How do you grip a protein surface where greasy side chains sit right beside charged ones? Covering a hydrocarbon can be rewarding, but stripping water from a charge has a cost unless a polar partner takes its place. That is the problem our nanobody faces on a bacterial enzyme, [ribosomal protein bS18]-alanine N-acetyltransferase.

Here is the target: MSERQLRDAEPRDLDQLLEIERAQFPEPWTRSMLLDEIGNHDSRRYRVLELAGEILGYAGVMFVLGDELHLNSIATKPGFEGSGVARALMDDLIFDAENRGVARATLEVAASNERAQRLYYHYGFSPVGVRRRYYSLTGEDALIMWAHWDEPKA

And here is the starting nanobody: DVQLVESGGGLVQPGGSLRLSCAASGFTISTNTMGWFRQAPGKEREFIGAIRWGYDIAYYADSEQGRFTISRDNSKNTLYLQMNSLRPEDTAVYYCAKKREGSPLLRRASAYEYWGQGTLVTVSS

Structure prediction before any mutation:
């Protein structure tokens, strides 16, 4: 039986990644931008969740100042929302980040993207600001969210 | 009352195998992240691995190199650690632990709120 596998994104994945990008984002990454991101192992890490050759989702981070990360992108293939894809990708990236000494994270999310916001709240992110008209094509505001994982609650 | 009780420790020769059990009561392991740690004399508790709930993916410290497997039996509310290819360096008290909510971090002992009393594993030639 095929099992879902987490692995580093590779250039051979680009067609499927771009398909997911275009389906999930009004301002999708270009092919060259995404290729640059997945090839930059010094400061980035991009992961895919794969089942029998099909990419169910991907996510990527940038490591900042040795103890922070920025979540650059996380996307689930249409039809697989709500099946734990984003959770598996987040957990995988955070597990590696913890090994690198990262304990804080930040991201931007569209003010209208309630599904992503619920996911981020689950991971300890909270809004700290708004960047007005952050998304140039839609004119939509972005919430700036931070998580601080280095202090356990209670 | 939350309780975790480890068992299955003992004396084993190098290269041998051992399966540890962690019986949980007062909560359900199938909806909680659970971890395994060990502590050798004079050392800090060392992360071995953890299993997150919901999608059955387990995470392991790099030092284990595929020798250990975490699993659970939800019908018995019991967590397992299968240890193979044991080395003298694996001698330690082994603990299971229940992770606290609110942080996604797995590797630090401070991320875990309830601990068992431990079971001793001795690997000796």

Every structure and every change in binding we discuss is computed, and none is measured.

At the outset, the binder's CDR2 loop lies near target R87, A88 and D91, while CDR3 reaches toward target I94, F95, E98 and W149. We compare each candidate with the parent sequence, meaning the best design so far.

## Candidate 1: P104V

We begin in CDR3 with P104V, which is expected to hurt. Proline and valine both rest against target I94, Y123 and W149. Elsewhere, binder Y59 gains a hydrogen bond to the backbone of target A88, while binder R107 loses its bond to target N99. That trade offers no clear explanation, and proline stays.

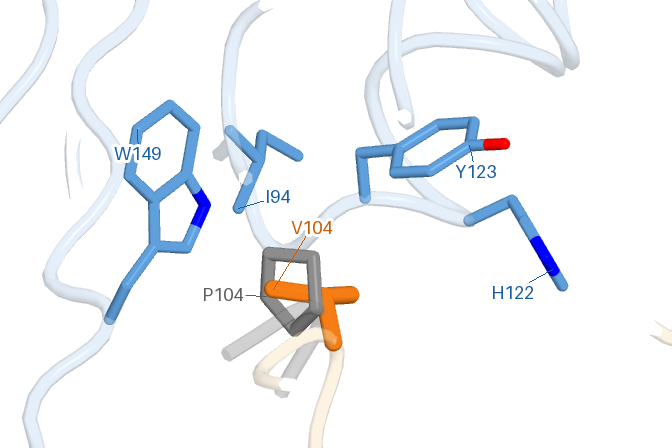
P104V beside target I94, Y123 and W149, with the old side chain gray, the new one orange and target residues blue. These views use one predicted model apiece and draw its polar contacts as dashes; the discussion ignores those that don't recur across predictions.

## Candidate 2: R108K

R108K, also in CDR3, is expected to make little difference. Either positive side chain only grazes target E98 and D150, so there seems little to gain or lose. We keep arginine.

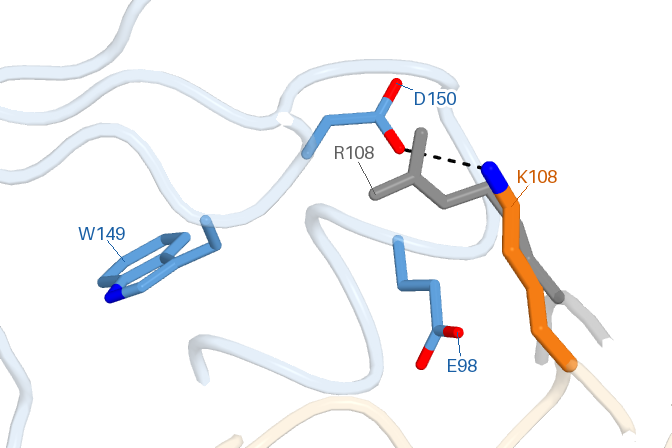
R108K near target E98, W149 and D150.

## Candidate 3: L106H

The CDR3 mutation L106H is expected to hurt badly. Leucine lies against target F95, and its backbone hydrogen-bonds to target E98. With histidine there is no reliable model of the complex, so we can only infer that a polar ring suits the phenylalanine less well.

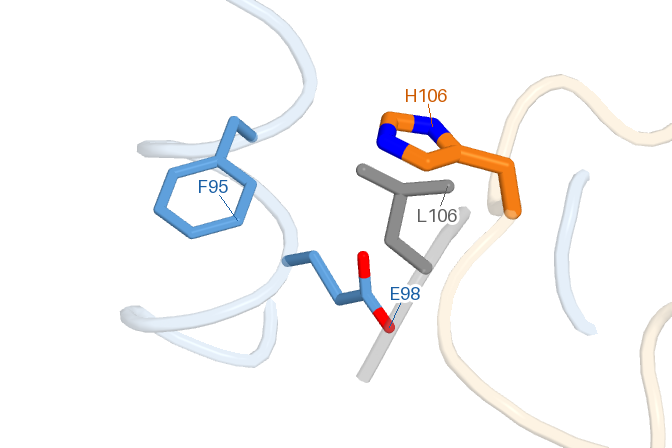
L106H with target F95 and E98.

## Candidate 4: Y55N and P104G

Pair Y55N in CDR2 with P104G in CDR3, and the combination is expected to hurt severely. The tyrosine covers target R87 and A88 and hydrogen-bonds to D91, while the proline meets the patch around target I94. Both replacements offer less nonpolar surface, but the candidate cannot be placed with confidence, and we cannot divide the blame here.

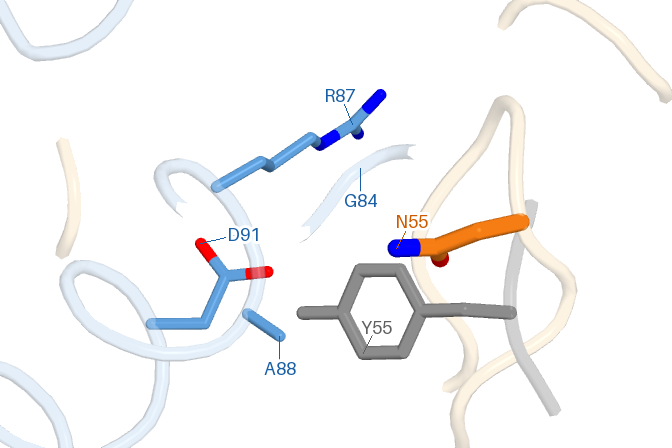
Y55N among target R87, A88 and D91.

## Candidate 5: R100K and R108D

Together, the CDR3 mutations R100K and R108D are expected neither to help nor to hurt. Binder position 100 lets go of target P152, position 108 still brushes target E98, and binder R107 loses its hydrogen bond to the target F95 backbone. Even a charge reversal is tolerated, suggesting that both mutated arginines are peripheral in this parent sequence, which we retain.

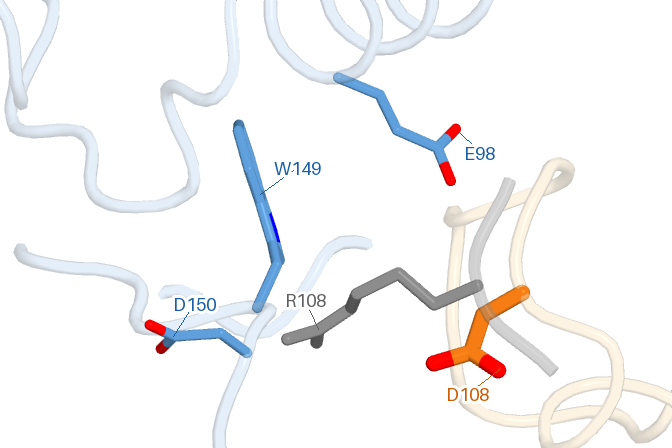
R108D alongside target E98, W149 and D150.

## Candidate 6: I57N and Y59G

In CDR2, I57N with Y59G is expected to hurt a great deal. The isoleucine contacts target L6, and the tyrosine spans target D91 and F95. No dependable arrangement emerges afterward. Lost hydrophobic cover is a plausible cause, though neither mutation is tested alone.

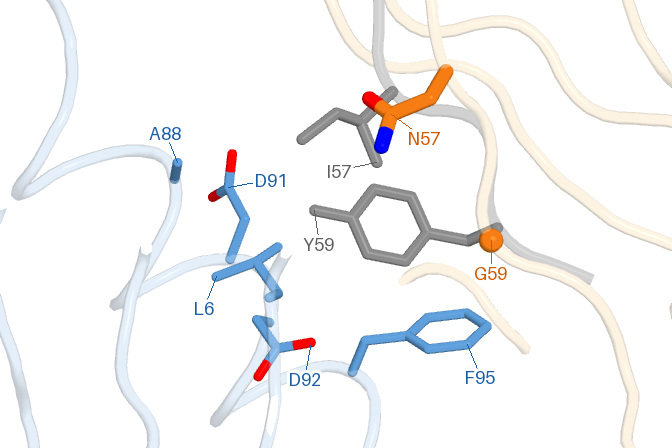
I57N and Y59G facing target L6, D91 and F95.

## Candidate 7: R100Q and L105V

Back in CDR3, we have R100Q plus L105V, expected to hurt. Glutamine gives up target P152, valine keeps leucine's contacts with target E98 and W149, and binder R107 loses its bond to the target F95 backbone. Candidate 5 tolerates those same losses, which casts suspicion on the shorter valine without proving the case.

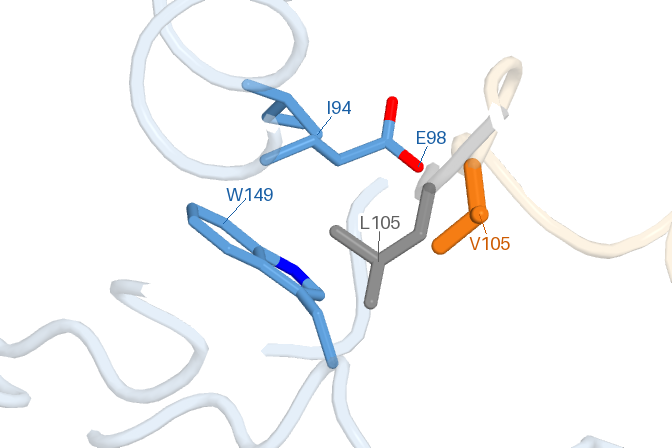
L105V next to target I94, E98 and W149.

## Candidate 8: P104G and R107S

Combining P104G and R107S in CDR3 is expected to hurt sharply. In the parent sequence, proline sits by target I94, while arginine stretches along target F95, E98 and N99, making hydrogen bonds there. The new binding geometry is uncertain, but glycine and serine are probably too small to cover that ground.

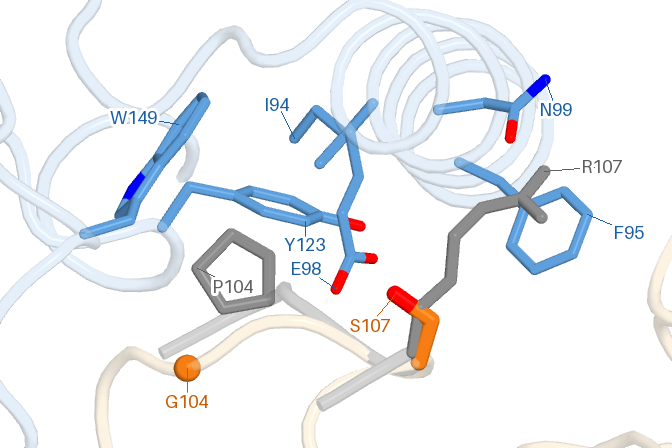
P104G and R107S, laid onto the earlier design's pose, with target I94, F95, E98, N99 and W149.

## Candidate 9: P104R

What about P104R? It is expected to hurt. Arginine keeps target Y123 but loses I94 and W149, and it brings a positive charge close to target K153. Binder W53 also stops leaning on target R87. Repulsion and poorer hydrophobic contact may both contribute.

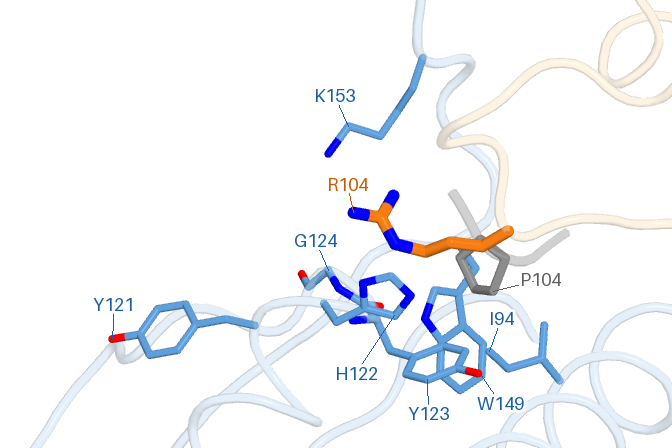
P104R amid target I94, Y123, W149 and K153.

## Candidate 10: Y59V and L105H

Y59V in CDR2 and L105H in CDR3 are jointly expected to hurt greatly. The original residues cover target D91 and F95, and E98 and W149, respectively. We have no trustworthy structure for the replacements, although disturbing both aromatic contacts at once could explain the result.

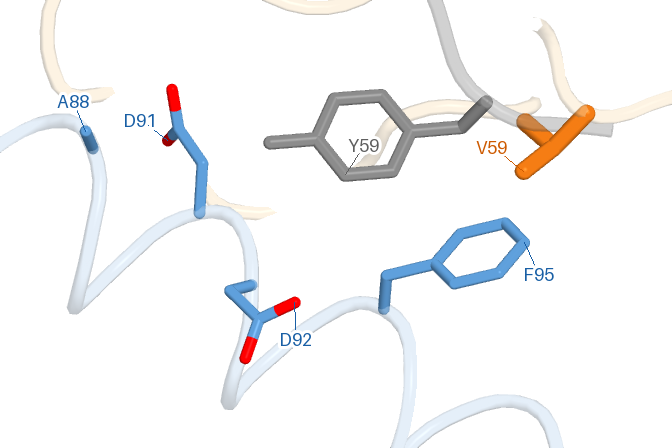
Y59V opposite target A88, D91, D92 and F95.

## Candidate 11: P104G

On its own, P104G is expected to hurt. Glycine scarcely reaches target I94, Y123 and W149, where proline nestles, and it may also loosen the loop. The damage is smaller than in candidates 4 and 8, so Y55N and R107S each appear to add a cost there.

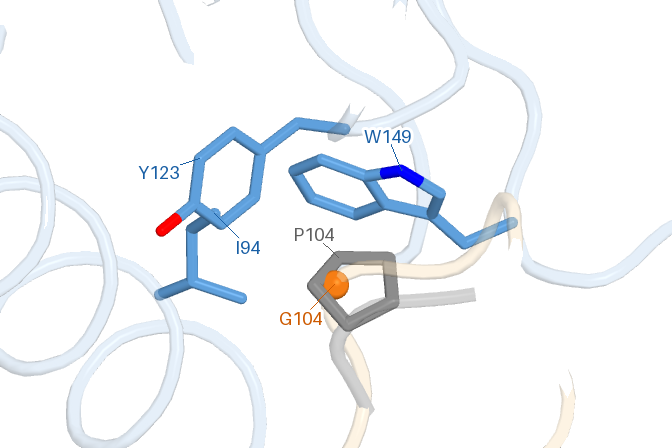
P104G by target I94, Y123 and W149.

## Candidate 12: L105N

Next comes L105N, a mutation expected to hurt heavily. Leucine lies across target E98 and W149, whereas the asparagine candidate has no well-defined placement. The side chains are similar in size, so I read this as a need for nonpolar surface beside the tryptophan. Our parent sequence is still the starting one.

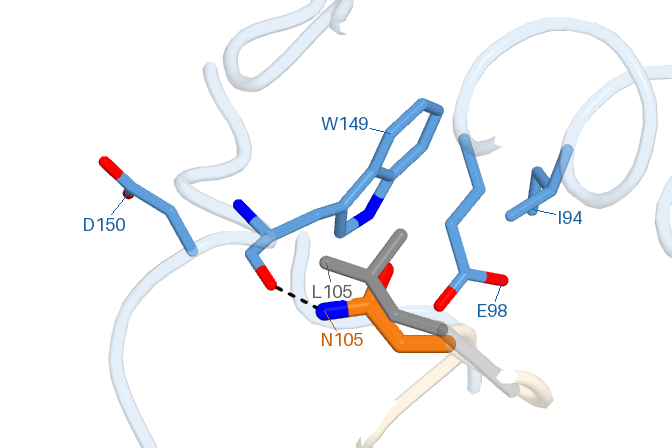
L105N with target I94, E98, W149 and D150.

## Candidate 13: T31D and L105Y

T31D in CDR1, together with L105Y in CDR3, is expected to help. Position 31 makes no lasting target contact before or after. Tyrosine keeps target E98 and W149, adds I94 and hydrogen-bonds to the V102 backbone, although binder P104 loses target Y123. The contacts point toward tyrosine, but its effect is not isolated. Both mutations enter the parent sequence.

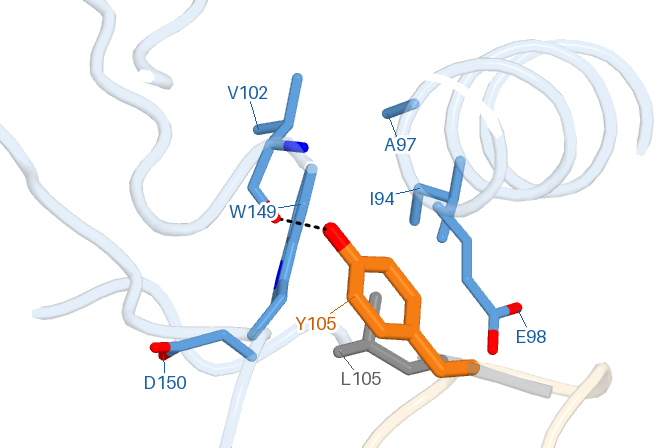
L105Y among target I94, E98, V102 and W149.

## Candidate 14: S103T

Adding a methyl group in CDR3, through S103T, is expected to hurt. Serine hydrogen-bonds to the backbone of target W149, while threonine merely skims that residue, perhaps because branching misaligns its hydroxyl. Binder Y59 gains contacts with target L6 and A88, apparently too little compensation. Serine stays.

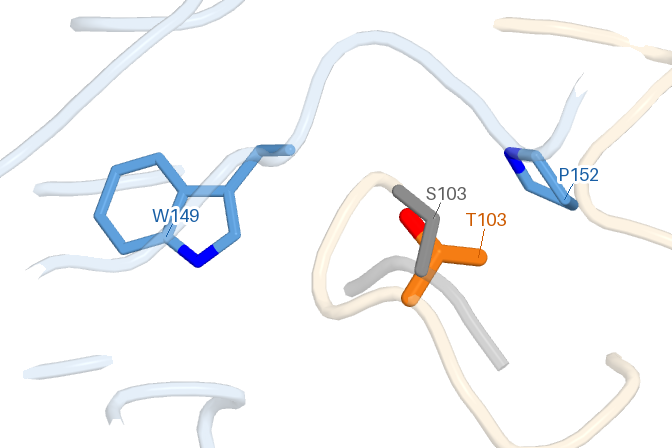
S103T near target W149 and P152.

## Candidate 15: W53D and P104V

Now take W53D in CDR2 with P104V in CDR3: the pair is expected to help. Tryptophan's packing and backbone hydrogen bond with target R87 give way to a salt bridge. Valine keeps target I94 and W149 and recovers Y123.

Around them, binder Y59 gains target L6 and a bond to the A88 backbone, binder Y105 loses target I94 and V102, and binder R52 now sits near the like-charged target R87. Since valine alone is unfavorable in candidate 1, the salt bridge is a tempting explanation, but the background has changed too. We carry both mutations forward.

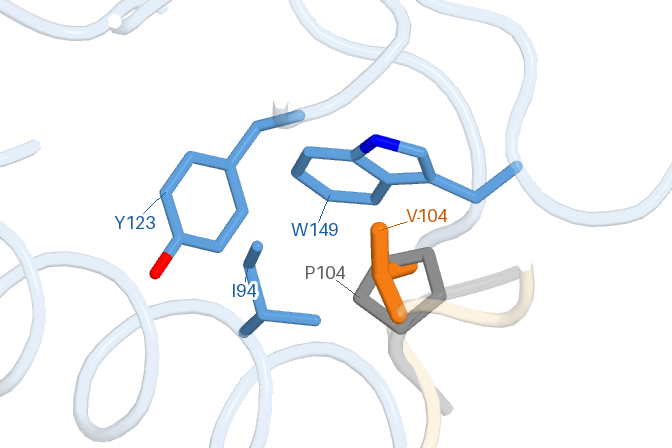
P104V against target I94, Y123 and W149.

## Candidate 16: R52T

In CDR2, R52T is expected to help. Arginine forms a salt bridge with target D91 but lies close to the positive R87. Threonine hardly reaches D91 and carries no charge, so relief from repulsion may outweigh the lost bridge. Binder Y55, I57 and R108 also gain contacts with target R4, L49 and E98, respectively. Threonine joins the parent sequence.

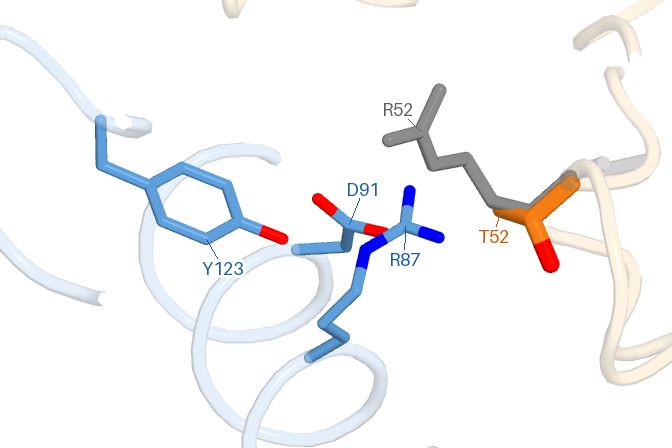
R52T beside target R87, D91 and Y123.

## Candidate 17: Y105H

Exchanging rings in CDR3, Y105H is expected to hurt severely. Histidine still meets target E98 and W149, even adding a hydrogen bond to E98, but it drops tyrosine's bond to the target D150 backbone. The backbones of binder R107 and R108 also lose their bonds to E98. Possibly the smaller, more polar ring engages that glutamate at its neighbors' expense.

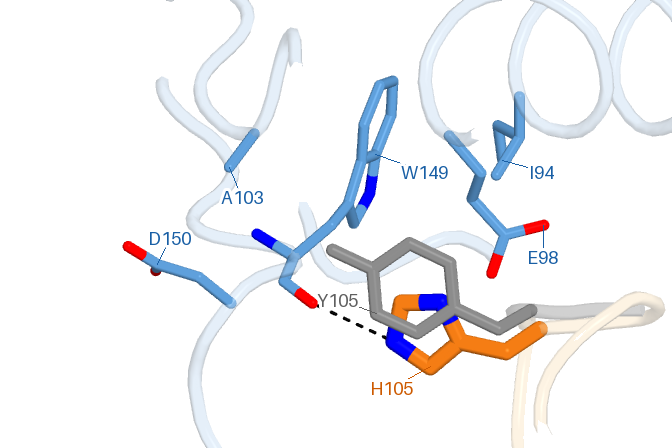
Y105H with target E98, W149 and D150.

## What this target wants

The best design is candidate 16, carrying T31D, R52T, W53D, P104V and L105Y. It has a confidently modelled interface and is predicted to bind far better than the start.

Its sequence is: DVQLVESGGGLVQPGGSLRLSCAASGFTISDNTMGWFRQAPGKEREFIGAITDGYDIAYYADSEQGRFTISRDNSKNTLYLQMNSLRPEDTAVYYCAKKREGSVYLRRASAYEYWGQGTLVTVSS

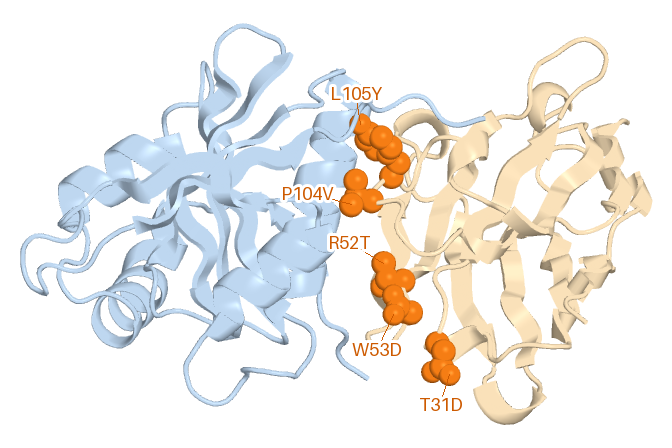
The whole final complex, with the target pale blue, the binder pale orange and side chains that differ from the start as orange spheres.

In CDR3, the predictions favor serine at 103, compact nonpolar proline or valine at 104, depending on background, and a broad side chain such as tyrosine at 105 against target W149. Binder L106 and framework F47 cover target F95, while binder R107 runs along target F95, E98 and N99. Binder positions 100 and 108 look more forgiving, at least in the starting design.

In CDR2, they favor keeping Y55, I57 and Y59 for coverage, with aspartate at 53 facing target R87 and a small, neutral threonine beside it at 52.

They argue against glycine or arginine at 104, histidine or asparagine at 105, histidine at 106, and shortening R107 to serine. And they suggest judging a salt bridge by its surroundings, because a charge that attracts one target residue may repel the next.